Nanobody designs against a DUF1636 protein

The target, a DUF1636 domain-containing protein from Alphaproteobacteria: MAGRVAVCIGCEGGTALADALGTKMEVERAHCMNACARPVCLSVREEGKAAYLFGDVDPSLAGEVEVFLGLYDAAKKGIITDARALERLRFKLIGRIPA

The starting nanobody: QVQLVESGGGLVQAGGSLRLSCAASGRTDSINFIGWFRQAPGKERDIVAAIVRRYDYTYYADSVKGRFTISRDNAKNTVYLQMNSLKPEDTAVYYCNAIFFDPSRGRRKTSWGQGTQVTVSS

Predicted complex (target, then binder):
């Protein structure tokens, strides 16, 4: 089972990121009501696992997003214990929400 | 939908080399991510190396950078992990993992191989 990815399209650049990711994966397009202090926002969640929210994500980070998804999908509770594996993406984490 | 079979594990002395293979079959055209993970006794599975769907992007864990190389042969639907300068700390079961898109379910799915043991003696 694989995590669900959502990209905020209410912020500048969000549609471009969603398009870049969506050519090879399923990406939900969502509106942020009040979260875009660090556009573009991308979230990953799955029932029974922690959810992750990232900001300042642009298409150049697509590779790192794919690696994060591999780690997230492999983790039983969705917890990434070694953030170094996220490369540049680790500096974009806004928050992790417990399952 | 996607089946993975690892091979190439074994016993090797420190400083030696091994090449692991991960052969994919089934709906291989839908694979987005192929990675190598390893699990030492009593530990969680950790990522070692990965190739993402953009074939110019590869990832390596810090502990293996410069020693391990991941590569793909698209004609054979096989991903390799060349492991050089092996250390006792590399001893683990190595697993291949693929993430693929399943259009019938509208979401990504994962598949794991059975694992292949790598033991590095000092």
């Amino acid at each position: 089972m694989a995590g669900r990815v959502a990209v905020c399209i209410g912020c500048e650049g969000g549609t471009a990121l969603a398009d870049a990711l969506g050519t090879k994966m399923e990406v939900e397009r969502a509106h942020c009501m009040n979260a875009c202090a660090r556009p573009v926002c991308l979230s990953v969640r799955e029932e029974g696992k922690a959810a992750y929210l990232f900001g300042d994500v642009d298409p150049s980070l697509a590779g790192e997003v794919e690696v994060f998804l591999g780690l997230y999908d492999a983790a039983k509770k969705g917890i990434i214990t070694d953030a170094r594996a996220l490369e540049r993406l680790r500096f974009k984490l806004i928050g992790r929400i417990p399952a | 939908q996607v089946q993975l079979v690892e091979s190439g594990g074994g016993l090797v002395q420190a400083g030696g080399s091994l090449r692991l293979s991960c052969a994919a079959s089934g709906r291989t055209d839908s694979i987005n991510f192929i990675g190598w993970f390893r699990q030492a006794p009593g530990k969680e599975r950790d990522i070692v190396a990965a190739i993402v769907r953009r074939y110019d992007y590869t990832y390596y864990a810090d502990s293996v950078k410069g020693r391990f190389t991941i590569s793909r042969d698209n004609a054979k639907n096989t991903v390799y992990l060349q492991m050089n300068s092996l250390k006792p700390e590399d001893t683990a079961v190595y697993y291949c993992n693929a993430i693929f898109f399943d259009p019938s379910r509208g979401r990504r799915k994962t598949s794991w191989g059975q694992g292949t043991q790598v033991t590095v003696s000092s």

The nanobody initially covers a helical stretch of the target from Gly63 to Ala74, along with the N-terminus, Met25, Ala85 and Glu87. Numbering is sequential along each chain. Mutated residues are always the binder's, and the partners they touch are the target's. All structures and binding effects here come from computation, with none measured.

1. Q: Tyr57 in CDR2 lies on target Gly63, Glu64 and Val67. Arg108 in CDR3 touches Ala2, Met25 and Leu69, hydrogen-bonds to the Gly3 backbone and salt-bridges Asp73. In the model, does Tyr57→Gly + Arg108→Asn tighten or loosen the complex? A: It loosens the modelled complex relative to the start, and no reliable pose emerges. Shrinking both side chains probably sacrifices too much contact.

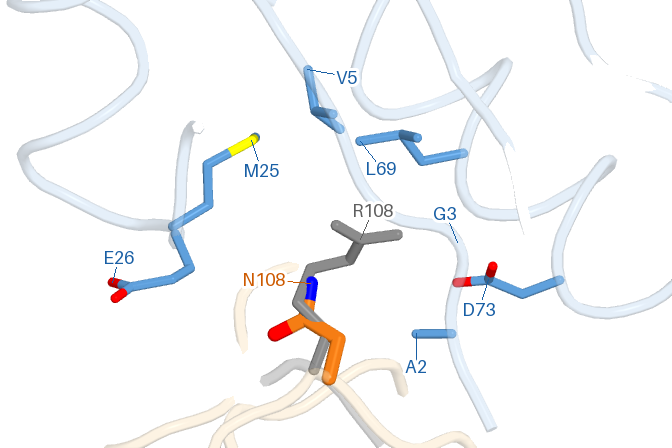
Arg108→Asn overlaid on the earlier pose near target Gly3, Met25 and Asp73, with the old side chain gray, the new one orange and the target blue. Throughout, dashed lines are the polar contacts of just the one model drawn; only those that persist from model to model count as bonds in the text.

2. Q: In CDR3, Arg107 rests on target Met1 and Lys109 grazes Ala2. Does Arg107→Lys + Lys109→Tyr raise predicted binding? A: It doesn't; predicted binding is about flat, and the start remains the running best. The pose is uncertain, but lysine preserves the charge at 107, and Lys109 has little contact to lose.

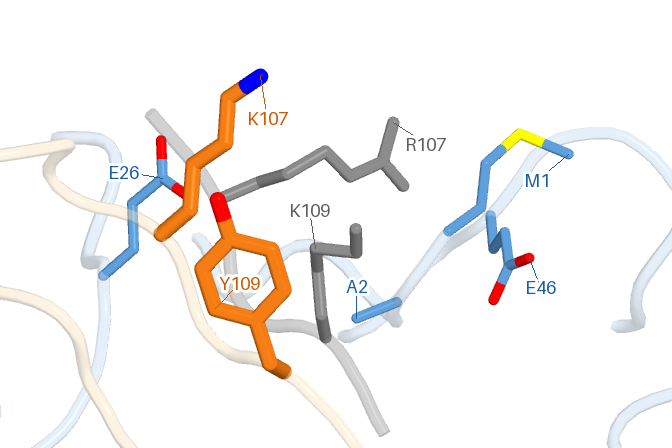
Arg107→Lys + Lys109→Tyr near target Met1, Ala2, Glu26 and Glu46.

3. Q: Asn32 in CDR1 brushes target Lys24 and Glu66, Val52 in CDR2 meets Glu66, and Arg108 bonds to Gly3 and Asp73. Would you keep or drop Asn32→Ile + Val52→Ile + Arg108→Leu? A: Drop it; predicted binding suffers. The binder cannot be placed with confidence. Isoleucine and leucine side chains cannot hydrogen-bond, which may matter among these polar partners.

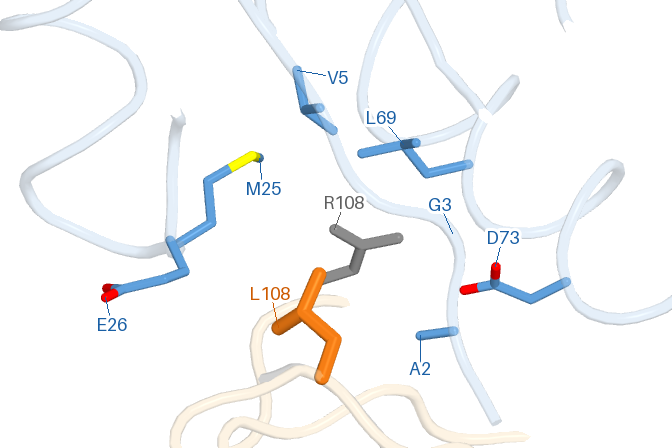
Arg108→Leu overlaid on the earlier pose near target Gly3, Met25 and Asp73.

4. Q: Phe33 in CDR1 covers target Gly70, Val52 meets Glu66, and Thr110 in CDR3 touches Asp73. Does Phe33→Arg + Val52→Ile + Thr110→Ser tighten or loosen the modelled complex? A: Neither; it is about unchanged, so the start stays. Isoleucine and serine resemble what they replace, but with no dependable pose, the tolerance of arginine is unexplained.

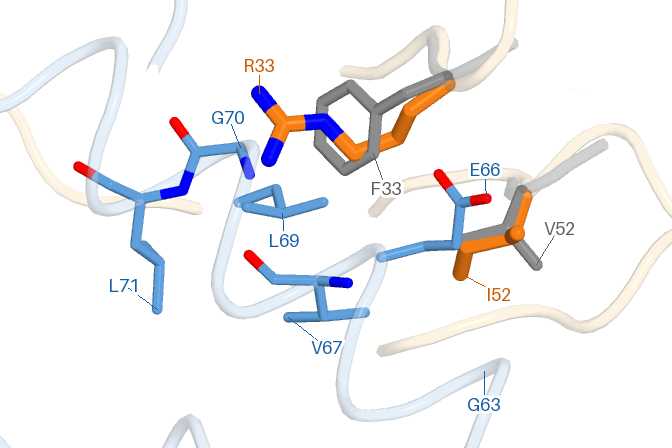
Val52→Ile + Phe33→Arg overlaid on the earlier pose near target Glu66, Val67 and Gly70.

5. Q: In CDR2, Arg54 skims target Ala20, while Tyr59 lies against Val67, Ala85 and Glu87. Thr110 touches Asp73. Does Arg54→Leu + Tyr59→Met + Thr110→Tyr raise predicted binding? A: It doesn't; it lowers it. The pose is unresolved, though losing the ring at 59 or crowding target Asp73 could be responsible.

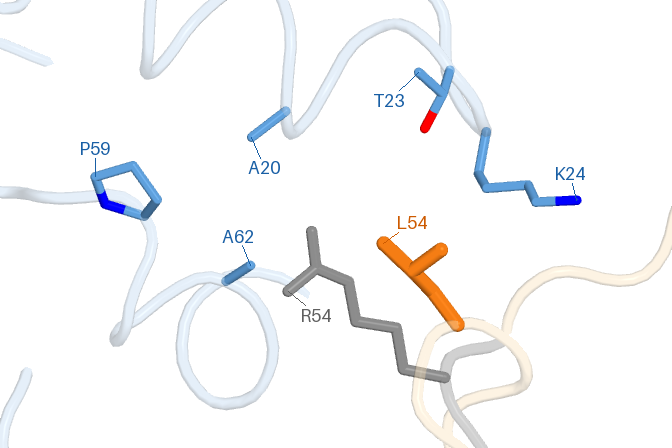
Arg54→Leu overlaid on the earlier pose near target Ala20, Thr23 and Lys24.

6. Q: Arg54 skims target Ala20, Tyr57 lies on Gly63, Glu64 and Val67, and Arg107 rests on Met1. Would you keep or drop Arg54→Leu + Tyr57→Trp + Arg107→Gly? A: Drop it; computed binding weakens. No trustworthy pose shows why, but the binder gives up two positive charges facing a largely acidic site, and tryptophan may fit the helix poorly.

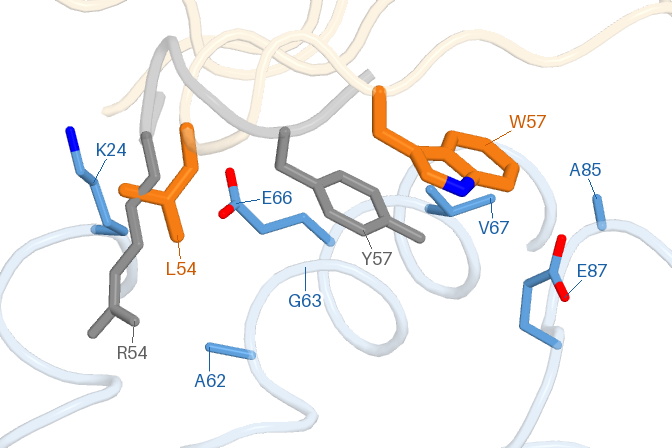
Tyr57→Trp + Arg54→Leu near target Lys24, Gly63, Glu66 and Val67.

7. Q: Tyr57 covers the target helix at Gly63, Arg107 touches Met1, and Arg108 bonds to Gly3 and Asp73. In the model, does Tyr57→Arg + Arg107→Gln + Arg108→Met tighten or loosen the complex? A: It loosens the modelled complex and leaves the placement doubtful. Removing both a flat ring and a salt bridge is a plausible cause.

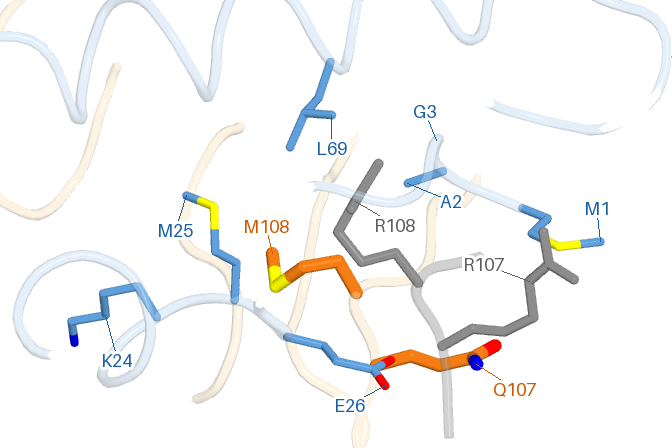
Arg108→Met + Arg107→Gln near target Met1, Ala2, Met25 and Glu26.

8. Q: Phe33 covers target Gly70, and Thr110 touches Asp73. Does Phe33→Asn + Thr110→Lys raise predicted binding? A: It doesn't; predicted binding falls. Lysine could in principle pair with target Asp73, but no reliable pose supports that. It may be too long, or asparagine too small to cover the helix.

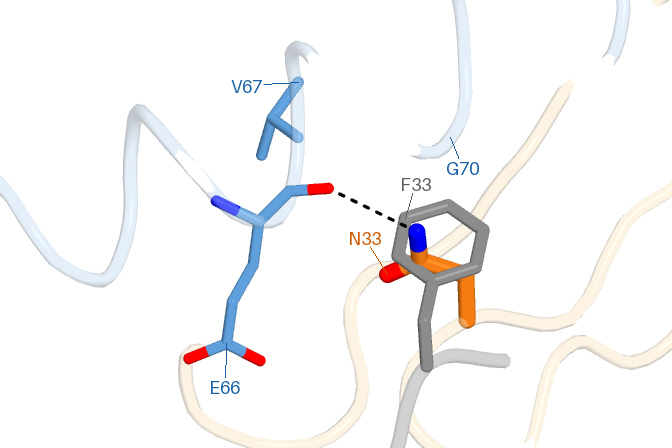
Phe33→Asn near target Glu66, Val67 and Gly70.

9. Q: Tyr55 in CDR2 has no steady partner, Phe101 in CDR3 grazes target Glu26, and Arg108 bonds to Gly3 and Asp73. Would you keep or drop Tyr55→Pro + Phe101→Pro + Arg108→Asn? A: Keep it; predicted binding improves greatly, making this the running best. Pro101 settles against target Met25 and Glu26, and Pro55 brushes Lys24. Asn108 hydrogen-bonds to the Glu26 backbone and pairs its own backbone with that of Ala2. Binder Arg53 and Arg54 gain backbone hydrogen bonds to target Lys24, and binder Phe37 reaches Gly70, although Tyr59 loses Val67. The prolines may hold the loops in shapes suited to these bonds. Asn108 also appears in the weaker design 1, so credit belongs to the combination.

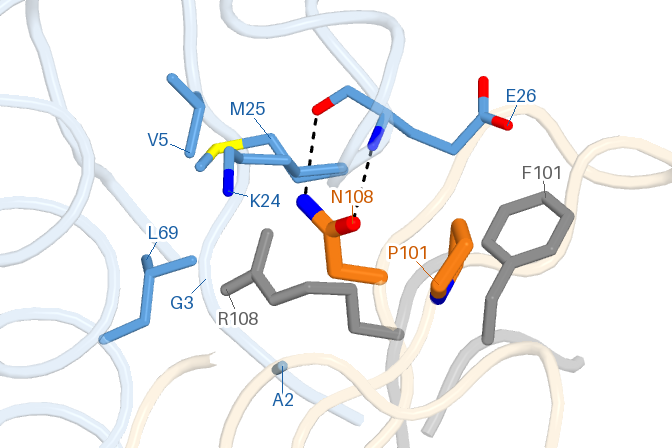
Arg108→Asn + Phe101→Pro near target Ala2, Met25 and Glu26.

10. Q: Arg54 now has a backbone hydrogen bond to target Lys24, and Tyr59 touches Ala85 and Glu87. Does Arg54→Lys + Tyr59→His tighten or loosen the modelled complex? A: It tightens it, and both mutations join the running best. His59 keeps those partners, regains target Val67 and hydrogen-bonds to Glu87. Lys54 rests against Lys24. Binder Asn32 and Arg53 lose their bonds to that residue, but Asn32 gains one to target Glu66, and Pro55 meets Ala62. A compact polar ring seems suited to this mixed patch, though histidine's share is not isolated.

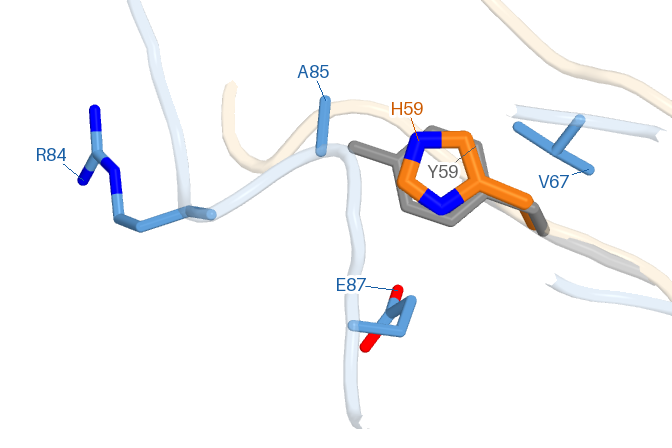
Tyr59→His near target Val67, Arg84, Ala85 and Glu87.

11. Q: Val52 meets target Glu66, and Thr110 now hydrogen-bonds to Asp73. Does Val52→Asp + Thr110→Glu raise predicted binding? A: It doesn't; it lowers it sharply, and no credible pose remains. Each mutation puts an acid beside a target acid, so repulsion is the likely reason.

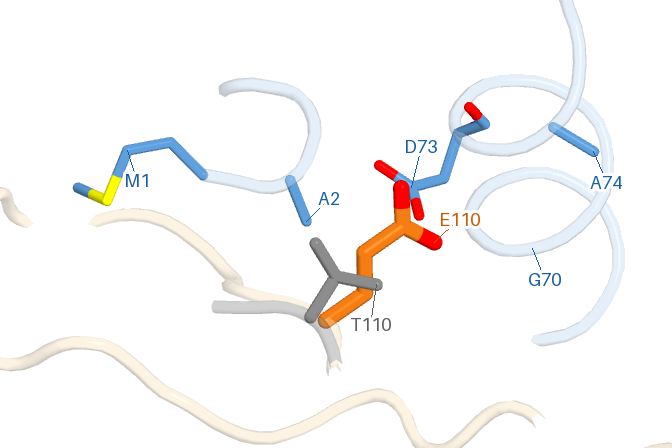
Thr110→Glu overlaid on the earlier pose near target Gly70, Asp73 and Ala74.

12. Q: Tyr57 lies on target Gly63, Glu64 and Val67. In CDR3, Asn97 brushes Gly70 and Asp73, while Ile99 nestles among Ala2, Leu69, Gly70 and Asp73. Would you keep or drop Tyr57→Phe + Asn97→Val + Ile99→Met? A: Drop it; predicted binding suffers badly. Phe57 retains its partners, but Val97 has no steady contact, and Met99 touches only target Glu66 and Leu69. Binder Phe33 loses Gly70, and Asn32 trades Glu66 for Lys24. Branched isoleucine may fill this central spot better than flexible methionine.

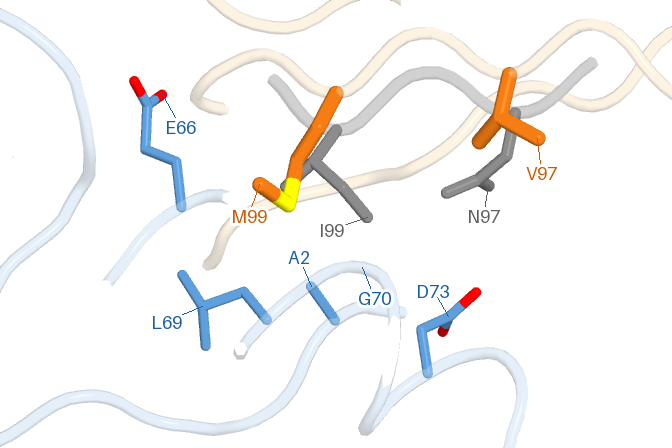
Ile99→Met + Asn97→Val near target Ala2, Leu69, Gly70 and Asp73.

13. Q: Val52 meets target Glu66, and Asn97 brushes Gly70 and Asp73. In the model, does Val52→Ala + Asn97→Lys tighten or loosen the complex? A: It loosens the modelled complex greatly. Yet Ala52 still touches target Glu66, and Lys97 gains a salt bridge to Asp73 and a hydrogen bond to the Gly70 backbone. Binder Asn32 loses Glu66 and Phe37 loses Gly70, suggesting that the new bonds cannot make up for a disturbed fit along the helix.

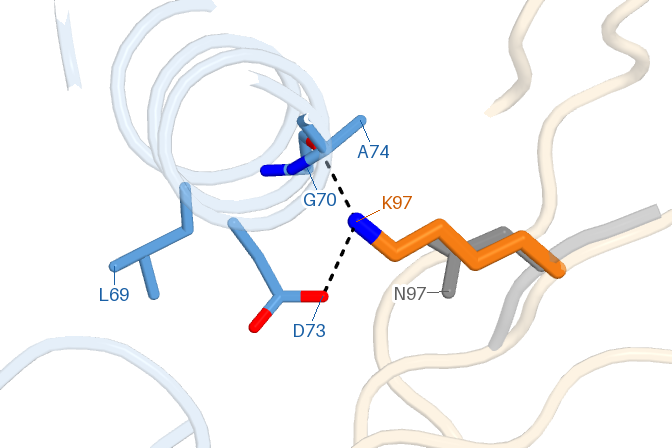
Asn97→Lys near target Leu69, Gly70, Asp73 and Ala74.

14. Q: Asp102 in CDR3 grazes target Glu26, and Asn108 bonds to the backbones of Ala2 and Glu26. Does Asp102→Tyr + Asn108→Ser raise predicted binding? A: It doesn't; predicted binding declines. Tyr102 finds no steady partner. Ser108 keeps the bond to target Glu26 and touches Met25, but loses the Ala2 pairing. Binder Phe33, Val52 and Lys54 also lose contacts, which apparently outweighs gains such as a bond from framework Glu44 to target Lys76.

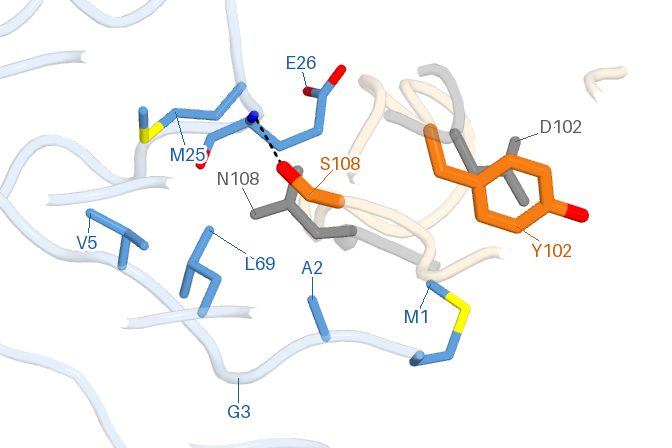
Asn108→Ser + Asp102→Tyr near target Ala2, Met25 and Glu26.

15. Q: Ala50 in CDR2 just reaches target Val67, Tyr57 covers Gly63, Glu64 and Val67, and Thr110 bonds to Asp73. Would you keep or drop Ala50→Ile + Tyr57→Phe + Thr110→Asp? A: Drop it; computed binding falls steeply. The pose is uncertain, but an acid again faces target Asp73, as in design 11, and isoleucine may crowd Val67.

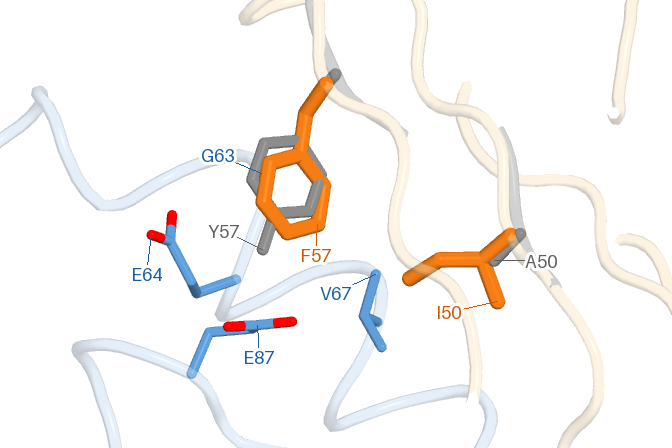
Tyr57→Phe + Ala50→Ile overlaid on the earlier pose near target Gly63, Glu64 and Val67.

16. Q: Lys54 rests on target Lys24, Pro103 in CDR3 grazes Glu26, and Asn108 bonds to Ala2 and Glu26. Does Lys54→Leu + Pro103→Tyr + Asn108→Arg tighten or loosen the modelled complex? A: It loosens it. Leu54 pairs backbones with target Gly22, Tyr103 touches Met25, and Arg108 salt-bridges Glu26 and Asp73. However, the backbone bonds at 108 disappear, binder Asn32 and Phe33 lose contact with Glu66, and Phe37 loses Gly70. Close fit seems to matter more here than added charge pairs.

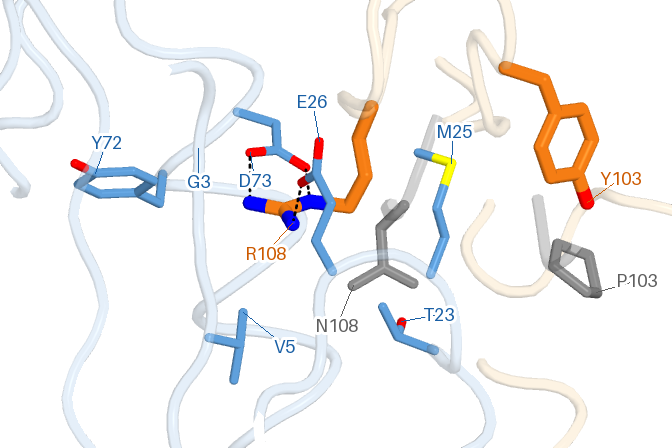
Asn108→Arg + Pro103→Tyr near target Met25, Glu26 and Asp73.

17. Q: Phe33 now spans target Glu66, Val67 and Gly70, Tyr57 lies on Gly63, Glu64 and Val67, and Asn108 bonds to Ala2 and Glu26. Does Phe33→Trp + Tyr57→Glu + Asn108→Asp raise predicted binding? A: It doesn't; it lowers it greatly, with no convincing placement. The new acids would probably repel target Glu64 and Glu26, and tryptophan may be too bulky.

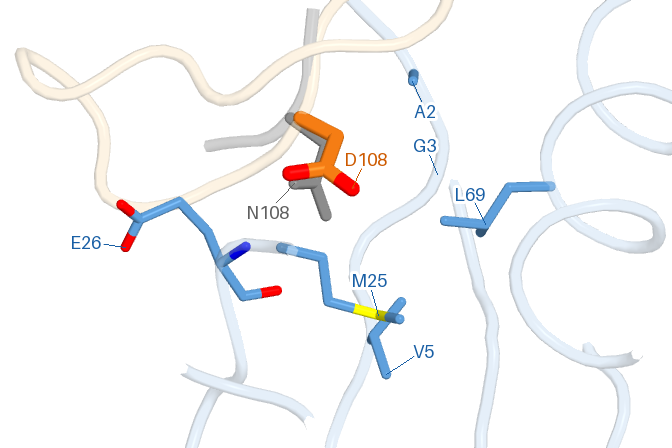
Asn108→Asp overlaid on the earlier pose near target Ala2, Gly3 and Glu26.

18. Q: Asn32 touches target Lys24 and hydrogen-bonds to Glu66, while Asn108 bonds to Ala2 and Glu26. Would you keep or drop Asn32→Asp + Asn108→Leu? A: Drop it; predicted binding suffers severely. The pose is unreliable, but neither new side chain can donate a hydrogen bond as asparagine does, and Asp32 would likely repel target Glu66.

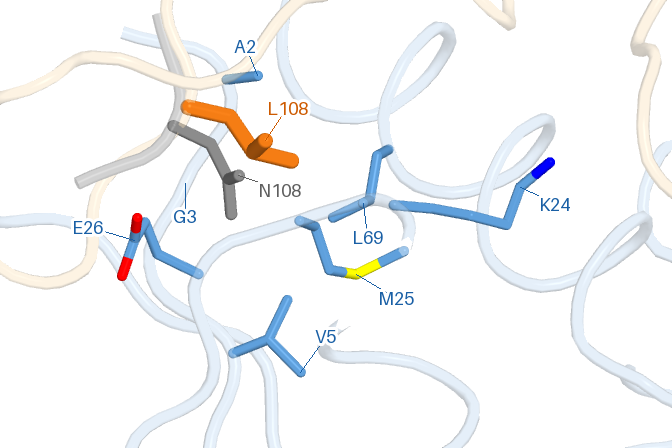
Asn108→Leu near target Ala2, Met25 and Glu26.

Design 10 is the overall best, carrying Arg54→Lys + Tyr55→Pro + Tyr59→His + Phe101→Pro + Arg108→Asn. It is predicted to bind far better than the start, and its interface is modelled with confidence.

Its sequence is: QVQLVESGGGLVQAGGSLRLSCAASGRTDSINFIGWFRQAPGKERDIVAAIVRKPDYTHYADSVKGRFTISRDNAKNTVYLQMNSLKPEDTAVYYCNAIFPDPSRGRNKTSWGQGTQVTVSS

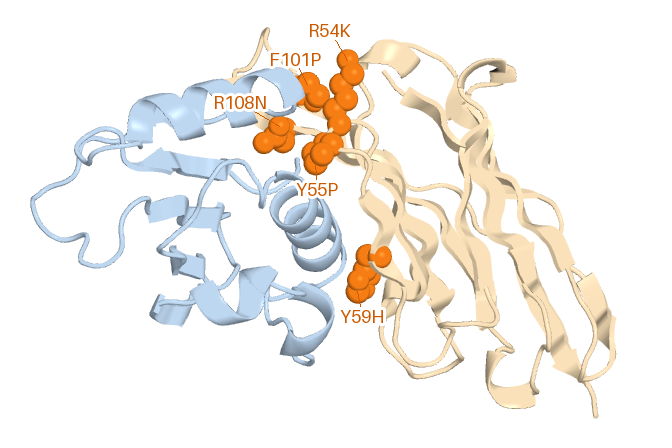
The whole final complex, with the target pale blue, the binder pale orange and side chains that differ from the start as orange spheres.

What does this target want? Every design changes several residues, so preferences at single positions are inferences. The predictions favor close hydrophobic and aromatic cover of the target helix from Gly63 to Ala74, supplied by binder Phe33, Phe37, Ile47, Val52, Tyr57, Ile99 and Trp112. They favor uncharged hydrogen-bond donors beside the target's acids: Asn32 at Glu66, His59 at Glu87, and Thr110 and Trp112 at Asp73.

Around target Ala2, Met25 and Glu26, the favored arrangement is compact Pro101 with Asn108 bonding to the backbone, accompanied by Pro55 and Lys54 in CDR2. At the edges, binder Arg107 pairs with target Glu46, and binder Asp62 with target Arg84.

The predictions argue against acids at binder positions 32, 52, 57, 108 and 110, against leucine at 54 or 108, and against replacing Tyr57 or Ile99. They also discourage gaining a salt bridge at the expense of backbone bonds or the fit along the helix.